Designing a minibinder against a PLAT domain

The target was a PLAT domain-containing protein from Euteleostomi, possibly a single domain of it: MPSYTVTVATGSQWFAGTDDYVYLSLQGTAGCSERHLLDKPFYNDFERGAIDSYDVTVEEDLGEIQLIIIEKRKYWYQDDWYLRYITVKMPTGDYLEFPCYSWITDEKEIVLRDGRGESHKKPYFLQNILNS

The starting design was an 88-residue minibinder: GINARLFLDLTKNLDSNPEKKKKFMEKLKEGYEKEFKEAGAIFEIDEDGEATLDYEIDIKSEEDYENLLSWVRFYKKDIEQYKEFKKQ

Computed backbone of the complex, before any changes:
């Protein structure tokens, strides 16, 4: 069964981490994964400044991953999360990076796209101020 | 660098229900205990559920400024989260 290694980088500023549930699914050229809860036993996932890696095992090869769908679900009350980026190591060993650099403040699905190219993101501090 | 002190009355604009205020503030303190401790922030809750947060930072870089903004963001979310908590 193919395995994708998903690495999640949480922001380093105060309050960037979350205790909420984080679900992830992968959309590839050859298929889509089911929704996976990103959780390690006896471990505090998504702490401030953390770089956490998770193995996502699927029944059939998804091909090259094009999109990542993220969904944060409230544990106690809404615990905002600053997501920097997610990388995916494919079964071939190749890496893809999916930038976000934004606060995740609700339970809506967030779609991350492959960051290959010349696109430049807006300064995140201005976006965070306006969203507050 | 510039020394900045952030003193926040977290309960000033919340309603007067001391039992719900205290329960909410204790959960908030518990949820962020590690960050308050690491930052050297002083978070106090009195018997009526009135809560204050005292945080001092010496701003020497853009990163320090971004950290201060994160504390302001935390404060702004306080009222919104309490409103959701009251519905329980």

The site lay mostly on the target's loops, where the aromatic residues Trp14, Phe15, Trp76 and Tyr77 sat among charged ones such as Arg48, Asp79 and Asp80. The binder met them chiefly with helices 1 and 2. A script made each mutant from the incumbent, the best design so far. All structures and binding changes here were predicted by a model, and none was measured.

The first mutant was E66Q+N67E, in helix 2. Glu66 had rested against the target's Phe125, while Asn67 had touched target Gln13 and Trp14 and hydrogen-bonded to the Trp14 backbone. Predicted binding was reduced, and the mutant could not be placed reliably. Glutamate lacks asparagine's hydrogen-bond donor, which may have mattered.

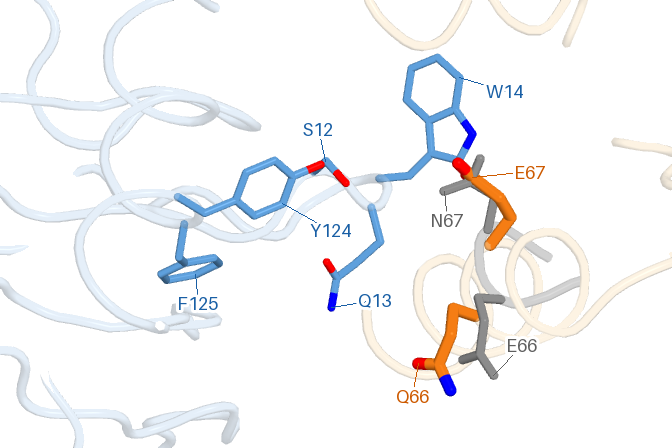
N67E+E66Q near target Gln13, Trp14 and Phe125, with old side chains gray, new ones orange and target residues blue. Here and below, any dashes link polar atoms that lie close in one sampled model; only those that persist from model to model count as bonds in the text.

A39I+N67V changed the same asparagine along with helix 1's Ala39, which also touched target Trp14. The result was a predicted loss, with no dependable bound structure. Valine's side chain cannot hydrogen-bond, and isoleucine may have crowded the tryptophan.

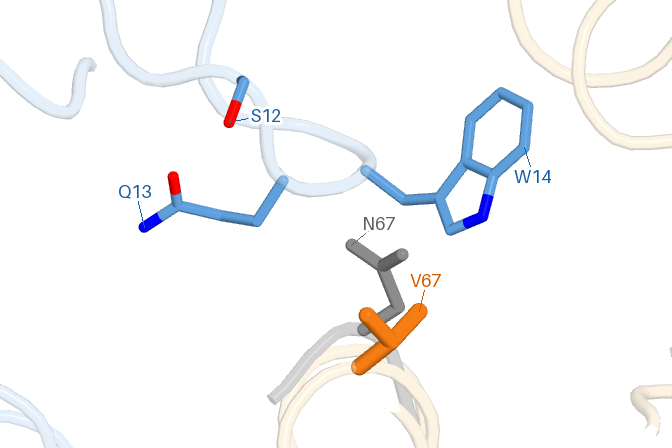
N67V, overlaid on the earlier pose, near target Ser12, Gln13 and Trp14.

In K27E+Y32L, both edits fell in helix 1. Lys27 had lain against target Trp76, and Tyr32 had touched target Phe15 and hydrogen-bonded to Asp79. Predicted binding fell. The pose was uncertain, but leucine has no hydroxyl to offer the aspartate, one possible cause.

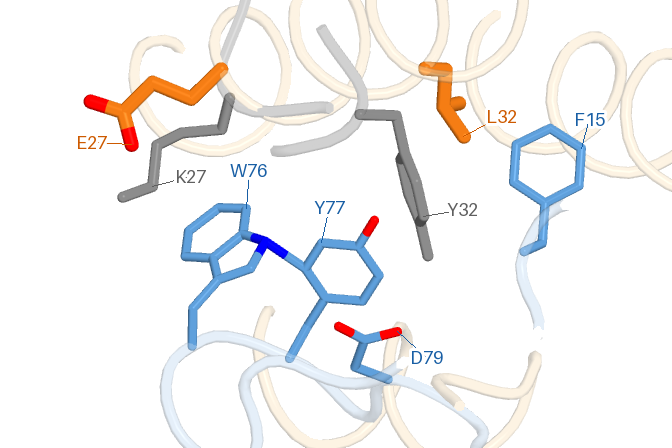
Y32L+K27E, overlaid on the earlier pose, near target Phe15, Trp76 and Asp79.

Y32L+I45L paired that tyrosine replacement with an edit at Ile45, a strand 2 residue with no stable target contact. Predicted binding was again reduced, and no clear pose emerged. Suspicion fell on the shared Y32L, though it was never tested alone.

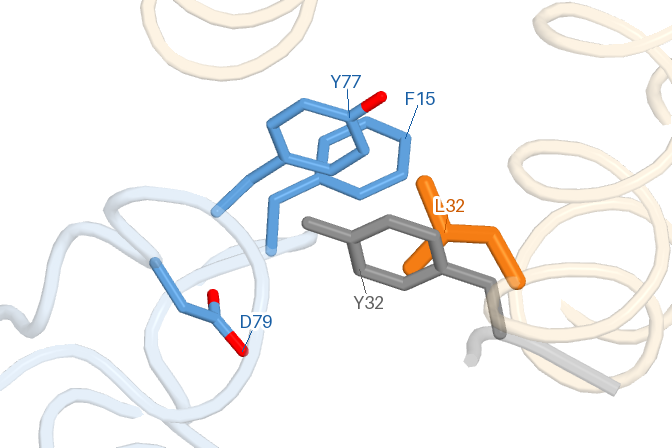
Y32L near target Phe15, Tyr77 and Asp79.

E66F+F74I returned to helix 2, where Glu66 met target Phe125 and Phe74 met target Phe15. This brought a predicted loss. Without a trustworthy structure, the removal of a contact between aromatic rings was only a plausible explanation.

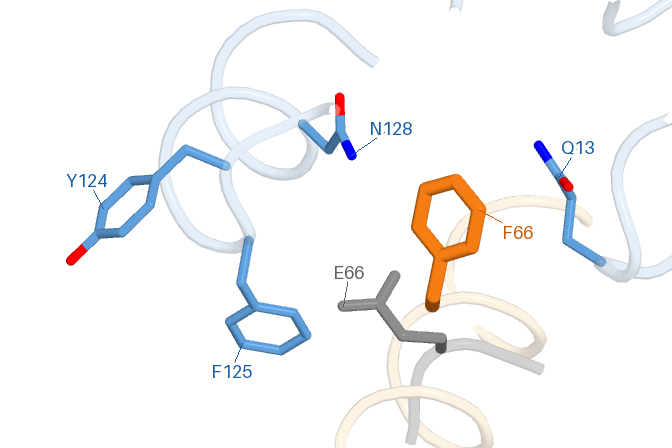
E66F near target Tyr124, Phe125 and Asn128.

E35A+E38K replaced helix 1 glutamates that both touched target Trp14 and formed salt bridges with Arg48. Glu35 also hydrogen-bonded to the target's Phe15 backbone. Predicted binding was reduced, leaving the starting design as incumbent. The mutant's placement was unresolved, but trading acids for a positive charge beside an arginine was probably unfavorable.

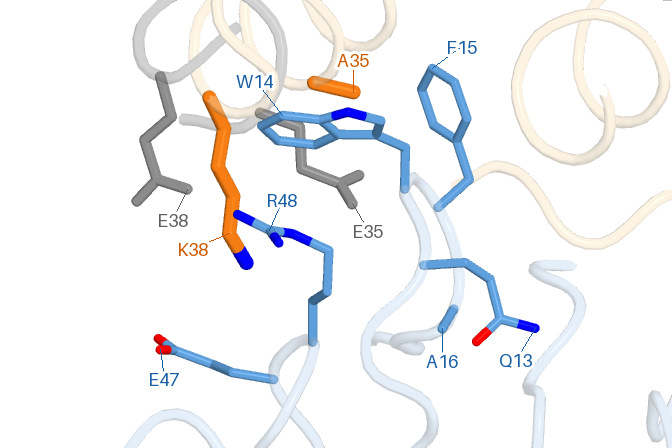
E38K+E35A, overlaid on the earlier pose, near target Trp14, Phe15 and Arg48.

K23E+G31K altered two helix 1 residues, neither in steady contact with the target. Predicted binding improved greatly, and the mutant became the incumbent. Glu23 stayed out of the interface, but Lys31 formed salt bridges with target Asp19 and Asp79 and leaned on Tyr77. The binder's Leu28 and Asp78 also picked up contacts with target Trp76 and Tyr77, respectively, while its Asn67 lost the backbone hydrogen bond. Lysine seemed well suited here, with a hydrocarbon stem for the ring and a charged tip for the acids, although the two edits were not separated.

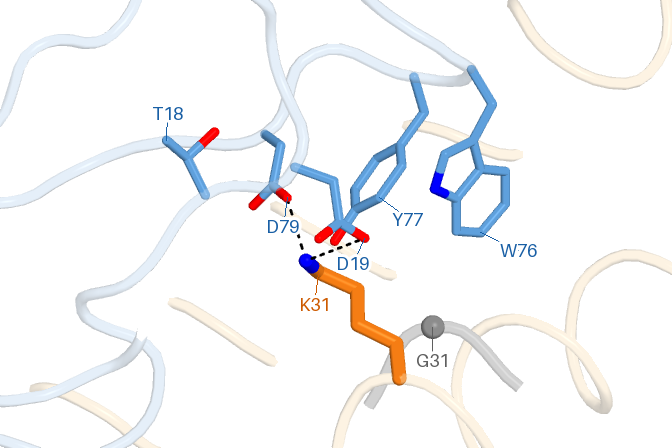
G31K near target Asp19, Trp76, Tyr77 and Asp79.

Next came Y32M+E35I. In the new incumbent, Tyr32 touched target Phe15 and hydrogen-bonded to Tyr77 and Asp79, while Glu35 paired with target Arg48. The predicted loss was large. Met32 made no lasting contact, and Ile35 lay against target Trp14 and Phe15 without the salt bridge. Hydrophobic contact alone apparently could not replace the polar interactions.

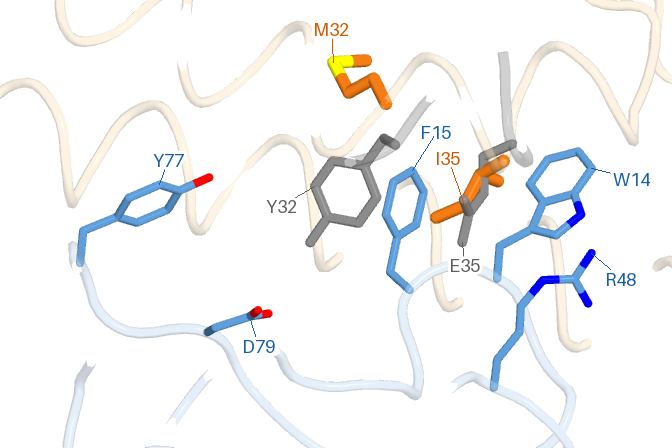
E35I+Y32M near target Trp14, Phe15, Arg48 and Asp79.

K31E+W71M edited the lysine bridging target Asp19 and Asp79, along with helix 2's Trp71, which sat against target Trp14 and Phe15. Predicted binding was reduced. Met71 kept those aromatic partners, whereas Glu31 lost the salt bridges and brought its negative charge close to target Asp19. Repulsion was a likely cause, though the smaller methionine may have contributed.

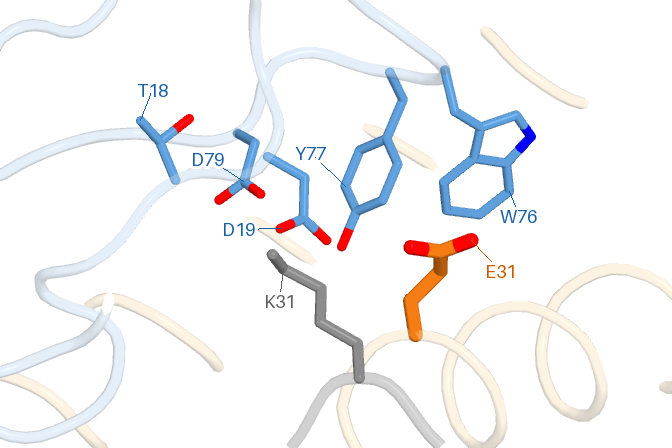
K31E near target Asp19, Tyr77 and Asp79.

F24I+K27W changed two helix 1 residues lying against target Trp76. Predicted binding dropped sharply. Trp27 still reached that ring, but Ile24 did not, and the binder's Leu28 lost its hold on target Trp76 and Tyr77. Binder Asp78 also came near the like-charged target Asp80. The altered shapes seem to have shifted the fit around this loop.

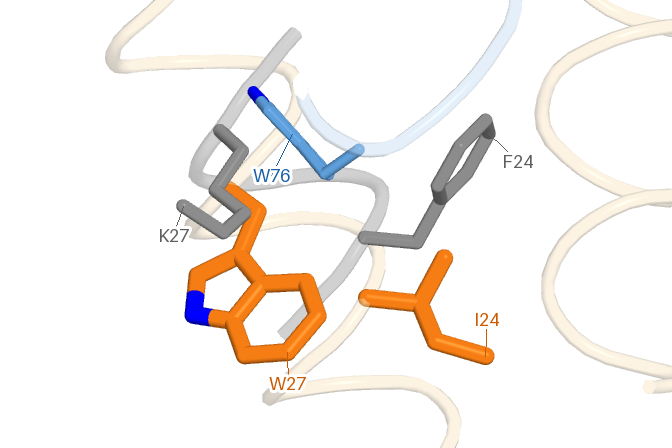
K27W+F24I near target Trp76.

L28Y+R73A spanned both helices. Leu28 had nestled against target Trp76 and Tyr77, and Arg73 had touched target Trp103 and formed a salt bridge with Asp80. A large predicted loss followed. Tyr28 only grazed target Trp76, and Ala73 had no steady partner. The tyrosine may have been too bulky, the alanine too short, or both.

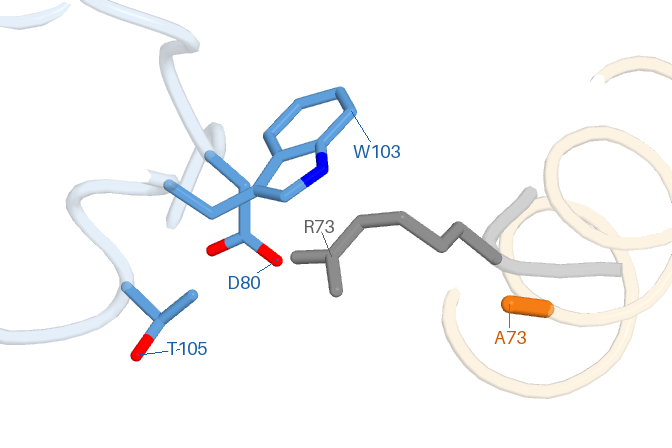
R73A near target Asp80, Trp103 and Thr105.

D78S+Q81E lay in helix 2. Both original residues touched target Tyr77, and Gln81 also contacted target Gln78 and hydrogen-bonded to its backbone. Predicted binding improved, so both edits were carried forward. Glu81 preserved the glutamine's contacts and added a salt bridge to target Lys74, while Ser78 only brushed target Tyr77. The new charge pair may have helped, as may removing an acid near the target's aspartates.

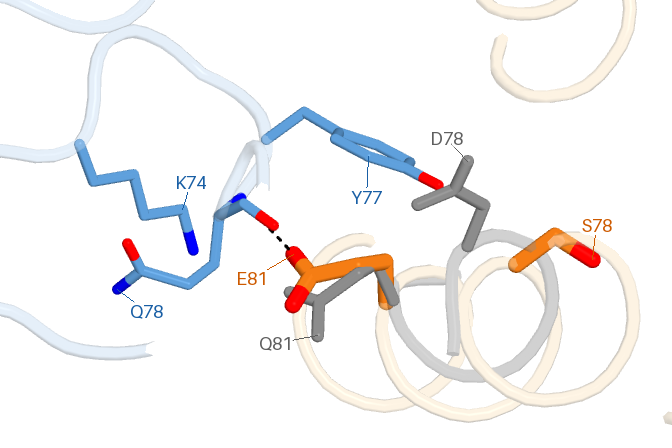
Q81E+D78S near target Lys74, Tyr77 and Gln78.

E35G+F74Y revisited two binder residues touching target Phe15, with Glu35 also engaging target Trp14 and Arg48. Predicted binding was greatly reduced, and the model settled on no reliable arrangement. Glycine removes the acidic side chain and tends to destabilize helices, while tyrosine's added hydroxyl might have fitted poorly.

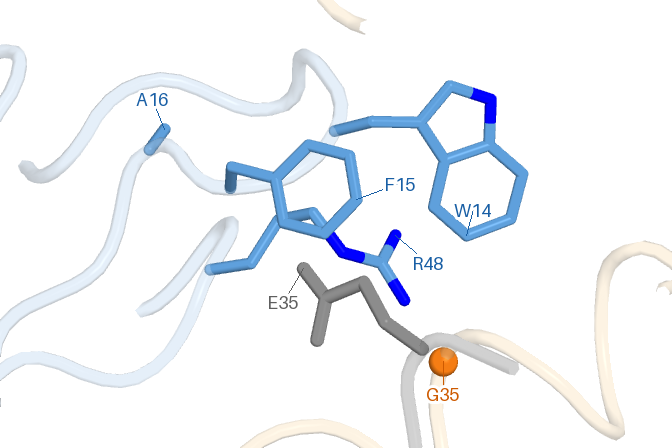
E35G, overlaid on the earlier pose, near target Trp14, Phe15 and Arg48.

In F24D+L28H, the outgoing Phe24 had covered target Trp76 and Tyr77, and Leu28 had touched the same tyrosine. The mutant showed a large predicted loss. Asp24 scarcely reached target Trp76, His28 hydrogen-bonded to target Tyr77, and the binder's Tyr32 lost its bond to target Asp79. These rings appeared to prefer a hydrophobic surface to a new polar contact.

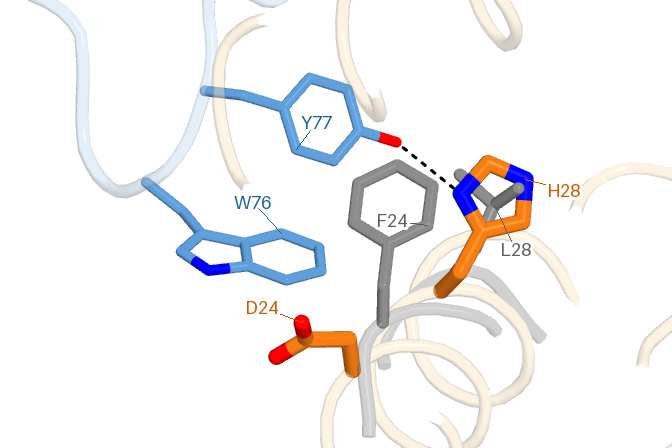
L28H+F24D near target Trp76 and Tyr77.

Y32R+K77E replaced the tyrosine bonded to target Asp79 and a helix 2 lysine that paired with target Asp80 and touched Tyr77 and Gln78. Predicted binding fell steeply. Arg32 retained contact with target Phe15 and formed a salt bridge with Asp79, but Glu77 sat close to target Asp79 and Asp80, and binder Lys31 lost its bridge to target Asp19. Repulsion and lost contacts probably outweighed the new pairing.

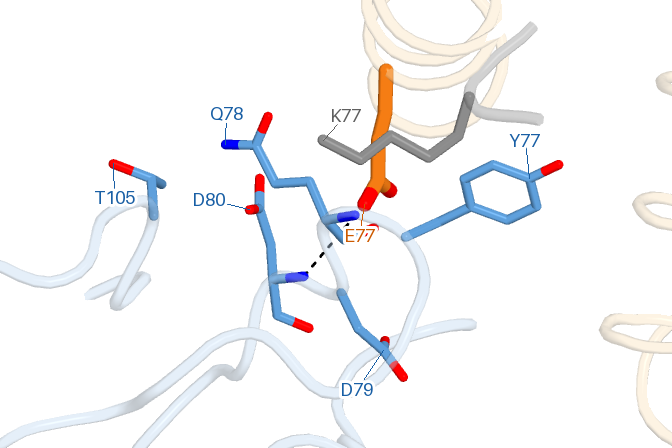
K77E near target Gln78, Asp79 and Asp80.

I45L+S70N combined the strand 2 position outside the interface with helix 2's Ser70, which lightly touched target Gln13, Trp14 and Phe15. This produced a predicted gain and a new incumbent. Leu45 made no stable contact, and Asn70 merely skimmed the same target residues plus Trp103. The contacts did not explain the improvement.

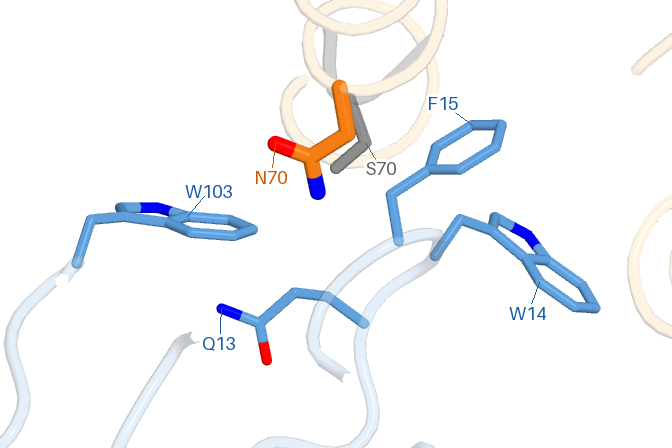
S70N near target Gln13, Trp14, Phe15 and Trp103.

The best design overall carried K23E+G31K+I45L+S70N+D78S+Q81E. Its interface was modelled with confidence, and its predicted binding was greatly improved over the start.

Its sequence was: GINARLFLDLTKNLDSNPEKKKEFMEKLKEKYEKEFKEAGAIFELDEDGEATLDYEIDIKSEEDYENLLNWVRFYKKSIEEYKEFKKQ

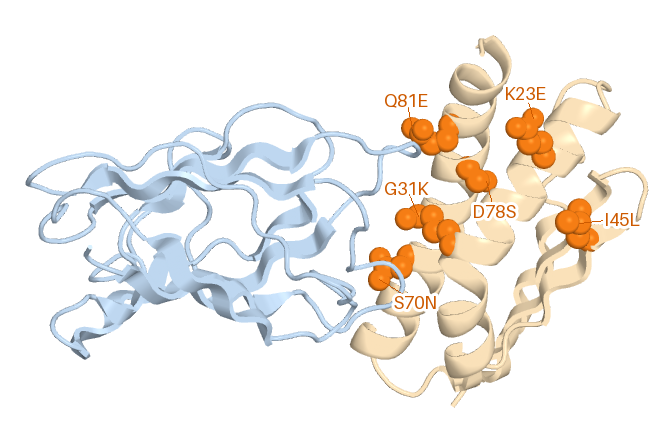
The final complex, with the target pale blue, the binder pale orange and side chains that differ from the start as orange spheres.

The predictions favored a binder that covered the target's aromatic loops and matched the charges around them, though paired edits left each position's role an inference. Target Trp14 and Phe15 were met by the binder's aromatic Tyr32, Phe36, Trp71 and Phe74, along with small Ala39 and polar Asn67. Target Trp76 and Tyr77 were best served by hydrophobic Phe24 and Leu28 on the binder, with Lys27 alongside.

Around those rings, the favored binder offered Lys31 to target Asp19 and Asp79, the Tyr32 hydroxyl to target Asp79, Lys77 to target Asp80, and the long Arg73 side chain to target Trp103. Its glutamates at 35 and 38 faced target Arg48, and another at 81 faced target Lys74. The predictions argued against acids at binder positions 31 and 77, polar or reshaped side chains at 24 and 28, and giving up the tyrosine at 32 or the glutamate at 35.